# Working Around an Exposed Phenylalanine: A Nanobody on an ArsR Family Regulator

What should a binder do with a phenylalanine that sits out in a loop, followed directly by a proline, a lysine and a glutamine? That is the central feature of this site on an ArsR family transcriptional regulator, a member of a family of DNA-binding proteins found widely in bacteria. The binder is a nanobody, and the lesson changes it a little at a time, always starting from the running best. Structures and outcomes alike are computed; nobody has tested these effects in the laboratory.

The target's sequence: MPKISTEKKDKIKEQIIFYLYSIFPKQIFTSDIAKELARDEEFIKDLLRDLEKNELVVKIKKNPQGTEYIRRSRWRISNKAHEIYQRSQKKSFTSEDI

The starting nanobody's sequence: QVQLQESGGGLVQAGGSLRLSCAASGSIDEDYYMGWYRQAPGKQRELLASIFYDGDTFYADSVKDRFTISRDNAKNTVYLQINSLKPEDTAVYYCNSGDALDLSPGSDYWGQGTQVTVSS

Here is the predicted structure of the unmutated complex.
């Protein structure tokens, strides 16, 4: 994979959060996030692991019967990140051009 | 197919409480979620609370201290307890359900809505 700056990784992480926010309460597989953002799946997986470590996304590994999905992980925005993003949207409710 | 039937809305004085109910026909399968939205005149529809198949819950920041979502699995029914009501809570409240993995447009089910009116 080509080297990507920390700044560019952070922007792509923001795109992931925005996308997951926009589909909430839906969940989506890693491969489908990568397809949506037109990025390499292994790269998106690495970013998702970073976001999970920071409690900004939730990895969903089990069905309601408690059996793990063996081959694929599903993701949604965390409650923490949803609240943060929603508050940020409220603070920018009044546009700078008002 | 899932059909949703809401009840429990009405006219209430400020500071009062209501319990909204949403009964689902059919089974809530392994990936379904249920939730509540509201829409006041001239405003966009607002997500208030969700409950996921694993029991995890979400609350919008604006209501998290006053609203409680719960589920009775035996009755396929989700409830929204709405406390300390304010005139700005006046809206049509909608129940929603869907398969969490189905992103197809129009894949979710919606009730017809129940009016909540809060008088001062």
């Amino acid at each position: 994979m080509p080297k990507i700056s920390t700044e560019k990784k952070d922007k792509i992480k923001e795109q992931i959060i925005f996308y997951l926010y926009s589909i909430f309460p839906k969940q989506i597989f890693t491969s489908d996030i990568a397809k949506e953002l037109a990025r390499d799946e292994e790269f998106i997986k690495d970013l998702l692991r970073d976001l999970e470590k920071n409690e900004l996304v939730v990895k969903i590994k089990k069905n309601p019967q408690g059996t793990e999905y063996i081959r694929r992980s599903r993701w949604r925005i965390s409650n923490k990140a949803h609240e943060i993003y929603q508050r940020s949207q409220k603070k920018s409710f009044t546009s700078e051009d008002i | 197919q899932v059909q949703l039937q809401e009840s429990g809305g009405g006219l209430v004085q400020a500071g009062g409480s209501l319990r909204l109910s949403c009964a689902a026909s059919g089974s809530i399968d392994e990936d379904y979620y249920m939730g509540w939205y509201r829409q006041a005149p001239g405003k966009q529809r607002e997500l208030l609370a969700s409950i996921f198949y694993d029991g995890d819950t979400f609350y919008a920041d604006s209501v998290k201290d006053r609203f409680t979502i719960s589920r009775d699995n035996a009755k396929n029914t989700v409830y929204l307890q709405i406390n300390s009501l304010k005139p700005e809570d006046t809206a049509v409240y909608y129940c929603n359900s869907g398969d969490a993995l189905d992103l197809s447009p129009g894949s979710d089910y919606w009730g017809q809505g129940t009016q909540v009116t809060v008088s001062s």

Both chains are numbered sequentially from their first residue.

## The site and the starting design

The phenylalanine is the target's F24, and P25, K26 and Q27 follow it. Around them lie the target's arginines R74 and R76, the helix residues N79, H82 and E83, and a second loop containing N63 and P64.

In the starting model, three nanobody residues rest against F24: L47 from the framework, and F52 and F58 from CDR2. Y33 of CDR1 covers P25 and K26. Y53 of CDR2 lies on N63 and P64 and hydrogen-bonds to R74. In CDR3, A100, L101 and L103 cover Q27, K26 and their neighbors, while D99 and D102 each make a backbone hydrogen bond to K26. Acids answer the target's bases: D31 pairs with R74, D56 with R76, and D108 with K26.

## The CDR3 edge and the surface around F24

Problem: Late in CDR3, take S107->N + D108->H. Does the interface tolerate two new polar side chains here?

Solution: This step ranks worse, and the running best stays as it was. D108 had a salt bridge with K26, and S107 touched the same lysine lightly. The model gives no reliable placement for the new pair. A likely factor is charge, since histidine lacks the negative charge that suits a lysine, but the two changes are not separated.

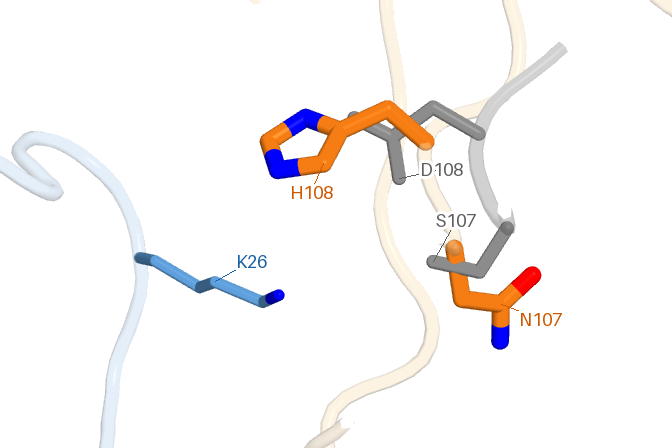
Close-up of S107->N and D108->H near the target's K26, with old side chains gray, new ones orange and the target blue. Dashes in these pictures mark polar contacts in a single prediction; the discussion ignores those that don't recur across predictions.

Problem: Now take Y33->R + F58->N, one change in CDR1 and one in CDR2. What happens when two aromatic rings give way to polar groups?

Solution: The pair is strongly disfavored by the calculation, ranking far worse, so neither change is kept. Y33 had covered P25 and K26, and F58 had rested on F24, N79 and H82. No dependable pose remains to show what replaces those contacts. Arginine brings positive charge toward a lysine and asparagine is a poor match for F24; either could contribute.

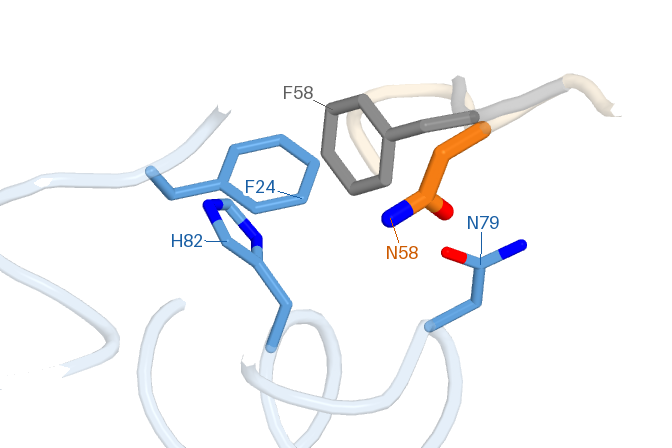
Close-up of F58->N, laid onto the earlier design's pose, with the target's F24, N79 and H82.

Problem: In CDR2, F52->W exchanges one aromatic side chain for a larger one. Is there a use for the extra size?

Solution: The change is predicted to stabilize the complex and becomes the running best. W52 keeps F52's contacts with F24, P25 and R76, and its side chain adds a hydrogen bond to the backbone of P25. The pose shifts, and Y53 loses its hydrogen bond to R74. Tryptophan probably helps because it is both a broad aromatic surface and a hydrogen-bonding group, which phenylalanine is not.

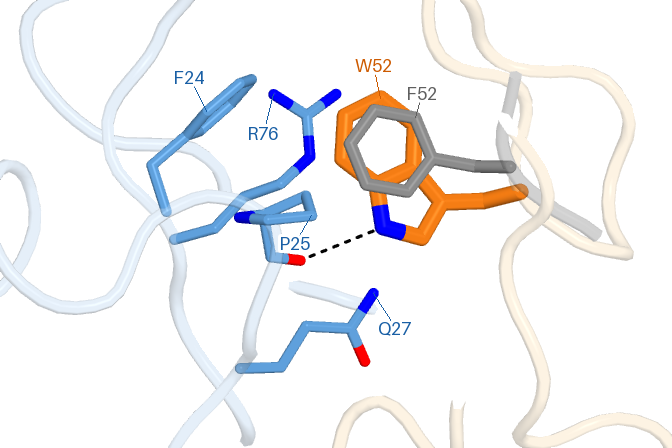
Close-up of F52->W with the target's F24, P25, Q27 and R76.

Problem: What does position 58 contribute by itself? The change F58->G removes its side chain.

Solution: It ranks worse, and F58 stays. The ring had covered F24, N79 and H82; glycine keeps only a light contact with N79, and the pose shifts. The plain inference is that F24 loses a hydrophobic partner.

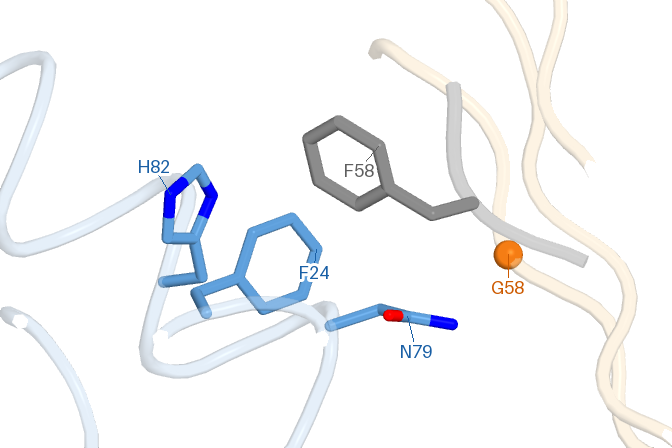
Close-up of F58->G with the target's F24, N79 and H82.

## The CDR3 tip and the CDR2 turn

Problem: At the tip of CDR3, A100->D puts an acid on a surface rich in basic residues. Is opposite charge enough?

Solution: The calculation disfavors it, and A100 is retained. Yet D100 gains much: contact with K26, side-chain hydrogen bonds to Q27 and its backbone, and a salt bridge with R74. W52 also reaches Q27, and L103 reaches the target's D32. In exchange, the pose shifts, L101 leaves Q27, and L103 leaves I23 and K26. Perhaps the lost hydrophobic contacts outweigh the new polar ones, though the contacts alone do not settle it.

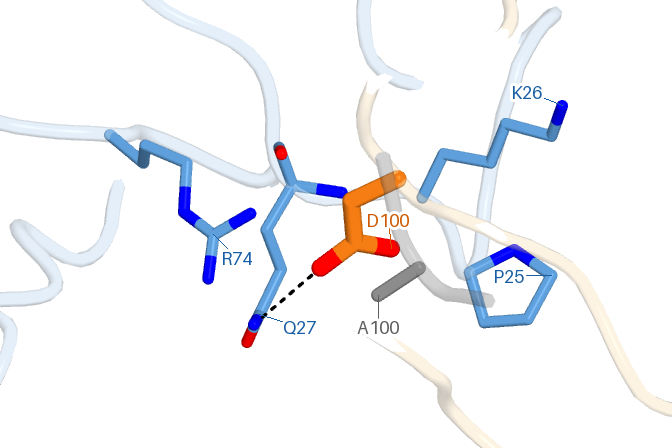
Close-up of A100->D with the target's P25, K26, Q27 and R74.

Problem: In CDR2, Y53->S replaces a large aromatic side chain with a small polar one. Is the ring needed?

Solution: This step ranks better and gives a new running best. Y53 had been lying on P64, its hydrogen bond to R74 already gone since tryptophan arrived at position 52. S53 touches P64 only lightly. The contacts do not explain the gain; they show only that the model does not need the ring here.

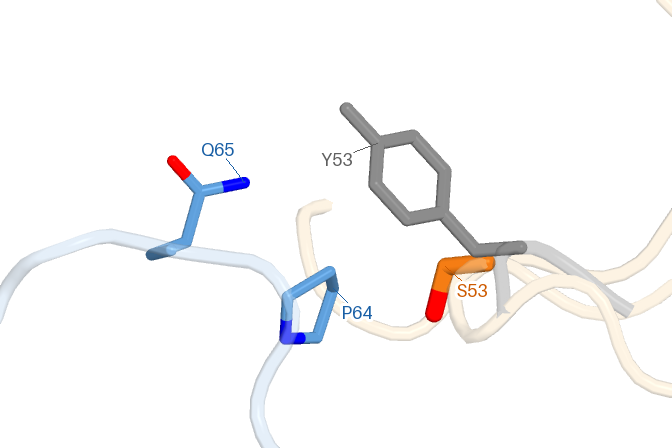
Close-up of Y53->S with the target's P64 and Q65.

Problem: With serine at 53, does position 52 still prefer its larger ring? The change W52->F tests this.

Solution: It ranks worse, so W52 remains. Phenylalanine still covers F24, P25 and R76 but loses the contact with Q27 and the side-chain hydrogen bond to P25's backbone. Y33 gains a hydrogen bond to K26, which does not make up the difference in the ranking. The likely reason is again tryptophan's size and hydrogen-bonding ability.

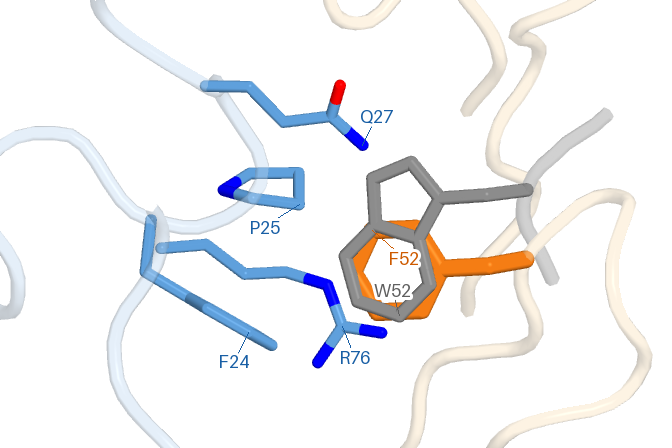
Close-up of W52->F with the target's F24, P25, Q27 and R76.

Problem: Consider D31->W + S53->V, in CDR1 and CDR2. Can hydrophobic side chains serve at these two positions?

Solution: The combination is predicted to destabilize the complex, and the running best is unchanged. D31's salt bridge with R74 disappears, and W31 finds no lasting contact of its own. V53 brushes I60 where S53 had brushed P64, and S107 loses a hydrogen bond to K26. Losing the acid opposite R74 is a plausible cost, but the share of each change is unknown.

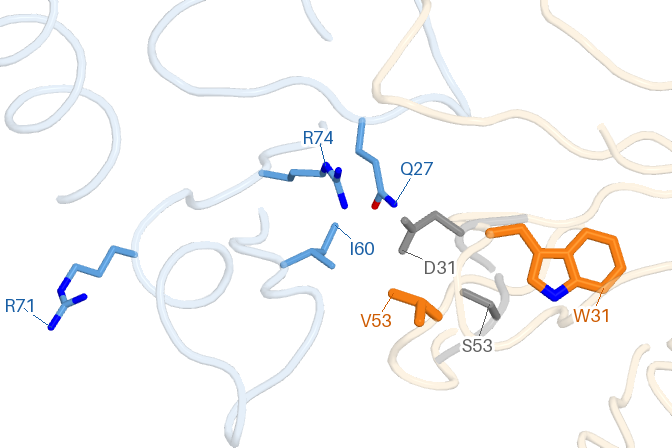
Close-up of D31->W and S53->V with the target's Q27, I60, R71 and R74.

## The CDR3 leucines and their surroundings

Problem: What follows from F58->G + D99->Y + D108->Y, which empties one CDR2 position and puts two tyrosines in CDR3?

Solution: The set ranks far worse and is not carried forward. F58 had covered F24, N79 and H82, and D99 had made a backbone hydrogen bond to K26; D108 no longer had a steady contact in the running best. The model cannot place the variant reliably. Glycine at 58 was already disfavored alone, so losing that side chain probably contributes, but the roles of the tyrosines stay open.

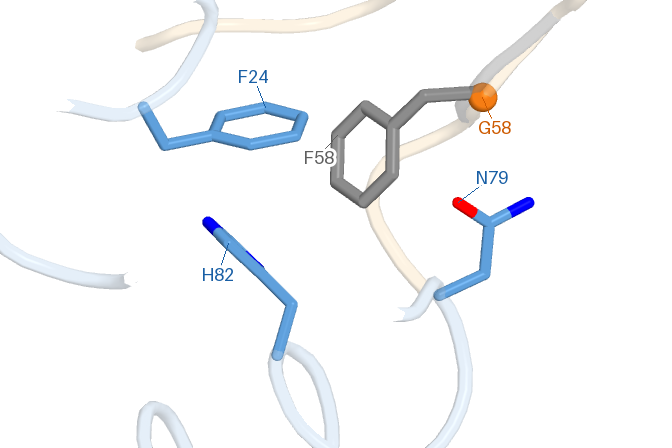
Close-up of F58->G, laid onto the earlier design's pose, with the target's F24, N79 and H82.

Problem: In CDR3, L101->E exchanges a hydrophobic side chain for a charged one. Could a negative charge do as well here?

Solution: The calculation disfavors the change heavily, and L101 stays. The leucine had rested on Q27, F29 and R74, whereas the glutamate has no trustworthy pose. R74 might have welcomed an acid, so the penalty more likely reflects the loss of a hydrophobic side chain.

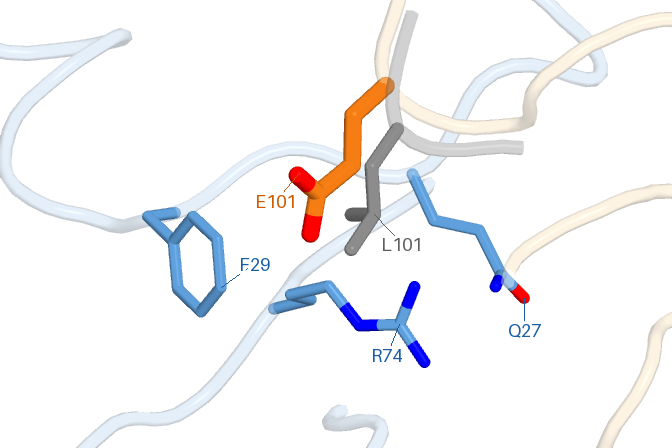
Close-up of L101->E with the target's Q27, F29 and R74.

Problem: Try Y33->W + D54->Y + D102->S, one change in each CDR. Do larger rings and a smaller polar residue improve the fit?

Solution: Together they rank worse, and none is adopted. W33 keeps Y33's contacts with P25 and K26. Y54 presses more fully on I60 and K62 than D54 did, and S102 keeps the backbone hydrogen bond to K26. The only listed loss is S107's hydrogen bond to K26. Removing two acids from a lysine-bearing surface may matter, but the contacts do not show which change is responsible.

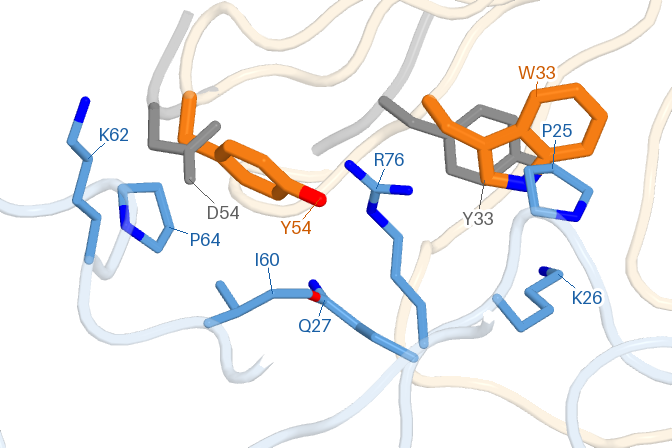
Close-up of Y33->W and D54->Y with the target's P25, K26, Q27, I60, K62, P64 and R76.

Problem: How much side chain does position 103 in CDR3 need? The change L103->A shortens it.

Solution: This is predicted to destabilize the complex, so leucine is kept. L103 had covered I23, K26 and I28; A103 holds no steady contact. The pose shifts, D61 comes away from E83, and S107 loses its hydrogen bond to K26. Alanine is probably too small to replace leucine's hydrophobic surface.

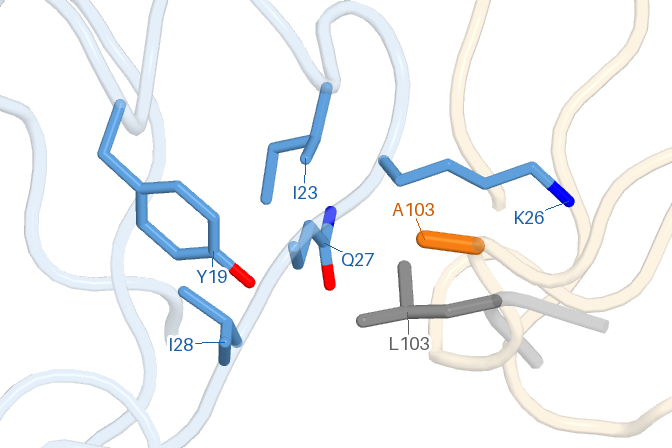
Close-up of L103->A with the target's Y19, I23, K26, Q27 and I28.

Problem: If position 101 in CDR3 holds a hydrophobic residue, would a ring serve better? The change is L101->F.

Solution: It ranks worse, and the running best again keeps L101. F101 stays on Q27 and R74 but gives up F29. S53 gains P64, while D31 loses its salt bridge with R74 and A100 loses its side-chain contact with Q27. The larger ring may crowd its neighbors.

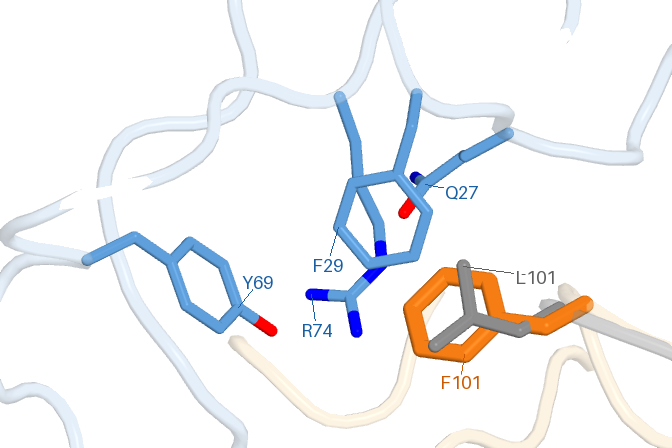
Close-up of L101->F with the target's Q27, F29, Y69 and R74.

## CDR1 and the far side of CDR2

Problem: Next comes D29->S + F58->L. One change removes a charge in CDR1; the other trades a ring for a branched hydrophobic side chain in CDR2. What do they do together?

Solution: The pair is favored by the calculation and becomes the running best. Position 29 has no steady target contact before or after. L58 keeps F24 and N79 but lets go of H82. Leucine remains hydrophobic, which suits F24, but the contacts do not explain the improvement or divide the credit.

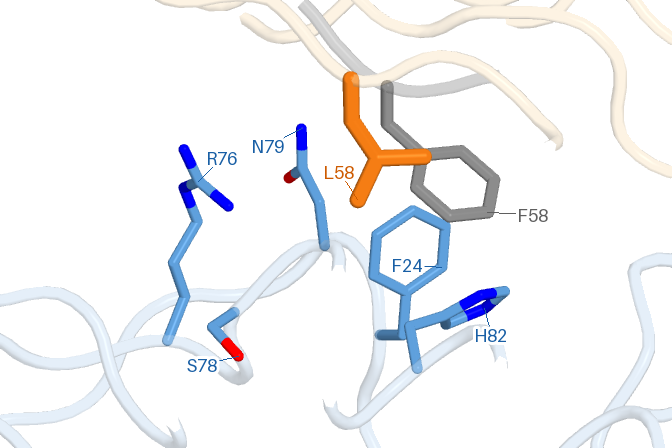
Close-up of F58->L with the target's F24, R76, S78, N79 and H82.

Problem: What is the effect of D31->S + Y59->F + S107->G, spread across all three CDRs?

Solution: The three changes rank better and are carried forward together. S31 gives up the salt bridge with R74 and rests on P64. F59 makes a backbone hydrogen bond to N79, and G107 loses the hydrogen bond to K26. As the pose shifts, Q44 meets K90, L47 meets H82 and W52 meets Q27. Against this, T57's backbone hydrogen bond to N79, D61's salt bridge with R87 and L101's contact with Q27 are lost. The new framework contacts may help, but no single change can claim the gain.

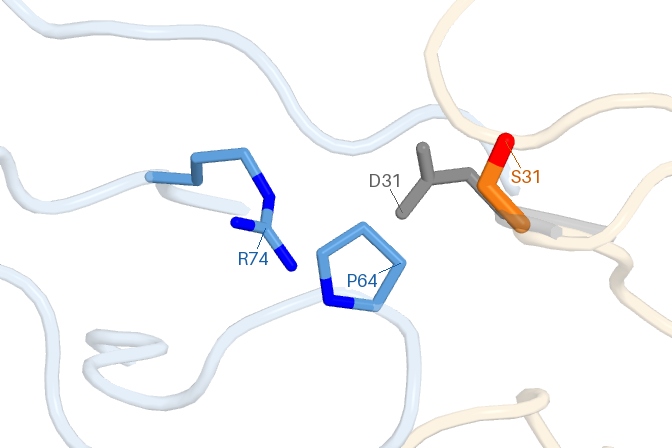
Close-up of D31->S with the target's P64 and R74.

Problem: In CDR1, E30->N + Y33->F removes one charge and one hydroxyl. Are such small edits neutral?

Solution: Far from it: the pair ranks far worse, and both original residues stay. Their own contacts look the same, with position 30 lightly touching P64 and Q65 and position 33 covering P25 and K26. The losses are elsewhere: Q44 leaves K90, and D54 loses its contact and backbone-to-backbone hydrogen bond with P64. The missing charge or hydroxyl may matter, but the contacts do not say why the drop is so large.

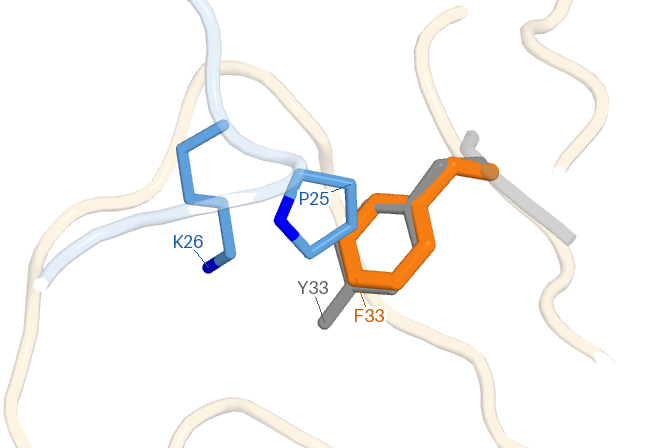
Close-up of Y33->F with the target's P25 and K26.

## CDR2 against the helix and F24

Problem: The target's helix offers an acid, E83. Can L58->R + D99->E, in CDR2 and CDR3, make use of the site's charges?

Solution: The combination is predicted to destabilize the complex by a large margin, and it is dropped. R58 does reach E83, but the contacts of L58 with F24, R76 and N79 are gone. E99 loses D99's backbone hydrogen bond to K26, and the whole pose is different. One attraction to an acid probably does not repay the lost hydrophobic contact with F24, though D99->E may share the blame.

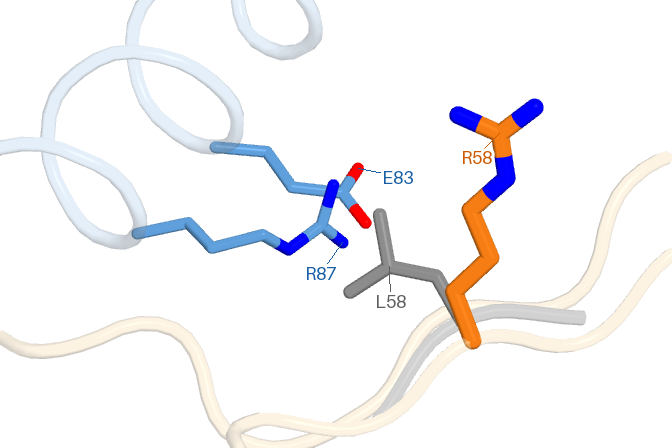
Close-up of L58->R, with the old binder laid onto the new pose, and the target's E83 and R87.

Problem: Tryptophan is in use at position 52 of CDR2. Would L58->W work six positions along?

Solution: The change ranks far worse, leaving L58 in place. W58 touches F24, N79 and H82 and even hydrogen-bonds to N79, but it loses R76. Nearby, Q44 leaves K90, L47 leaves H82, and D61 loses its backbone hydrogen bond to E83. The likely problem is bulk, which disturbs neighboring contacts.

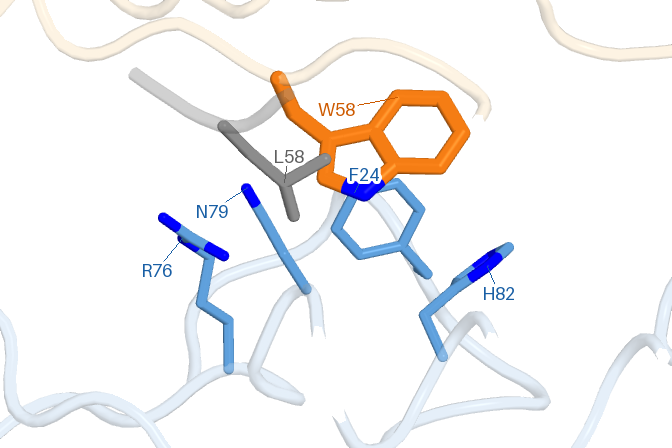
Close-up of L58->W with the target's F24, R76, N79 and H82.

Problem: The surroundings of position 52 have changed since it was last examined. Does W52->F fare differently now?

Solution: It is disfavored again, this time ranking far worse, and W52 stays. F52 keeps P25, Q27 and R76 but loses F24 and the side-chain hydrogen bond to P25's backbone. L47 also leaves H82, D54 loses its salt bridge with R74, and L58 leaves N79. As before, the smaller ring without a hydrogen-bonding group seems a poorer match.

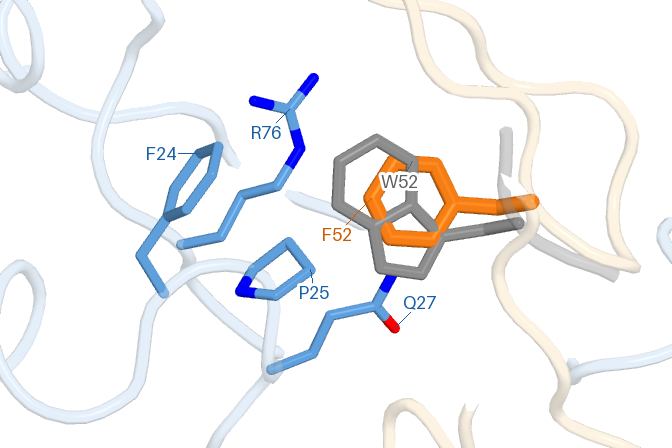
Close-up of W52->F with the target's F24, P25, Q27 and R76.

## The complete interface

The overall best is the design that took up D31->S + Y59->F + S107->G. Relative to the start it also carries D29->S, F52->W, Y53->S and F58->L, and it is predicted to rank far better. The model places its interface with confidence, which is still not evidence of real binding.

The best design's sequence: QVQLQESGGGLVQAGGSLRLSCAASGSISESYYMGWYRQAPGKQRELLASIWSDGDTLFADSVKDRFTISRDNAKNTVYLQINSLKPEDTAVYYCNSGDALDLSPGGDYWGQGTQVTVSS

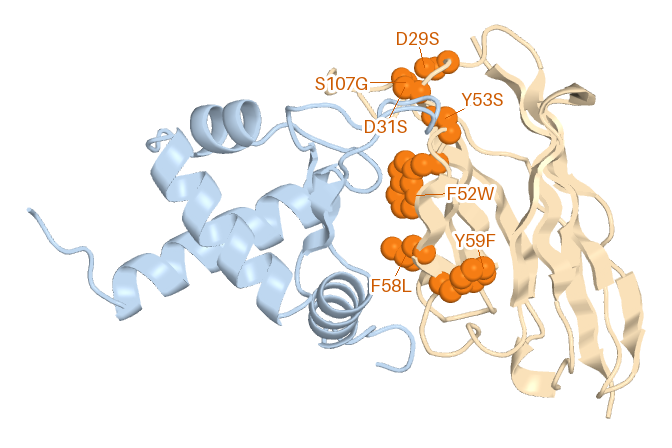
The whole final complex, with the target pale blue, the binder pale orange and the side chains that differ from the start shown as orange spheres.

## What this target wants from a binder

The predictions favor a hydrophobic center around F24, P25 and Q27. The clearest preference is for tryptophan at binder position 52: gaining it ranks better, and both returns to phenylalanine rank worse. Position 58 favors a hydrophobic side chain of moderate size. Glycine and tryptophan are each disfavored alone, and the polar replacements fail in combinations; leucine's advantage over phenylalanine is unproven, because it arrived with another change.

In CDR3, leucine is favored at 101 over both glutamate and phenylalanine, and at 103 over alanine. Small A100 is preferred to aspartate, despite the basic residues nearby. At 53, serine is favored over tyrosine, so filling every space is not a goal in itself.

Y33 covers P25 and K26 in the best model, but its replacements were tested only alongside other changes, so its exact requirement is uncertain. The same caution applies to D99 and D102, whose backbones hydrogen-bond to K26. D54 and D56 offer acids to R74 and R76, a sensible match of charge, though D56 was never varied.

What the predictions advise avoiding is charge in place of the hydrophobic residues at 58 and 101, excess bulk at 58, and too short a side chain at 103. They also warn against judging a change by its new contacts alone: several variants gain contacts and still rank worse.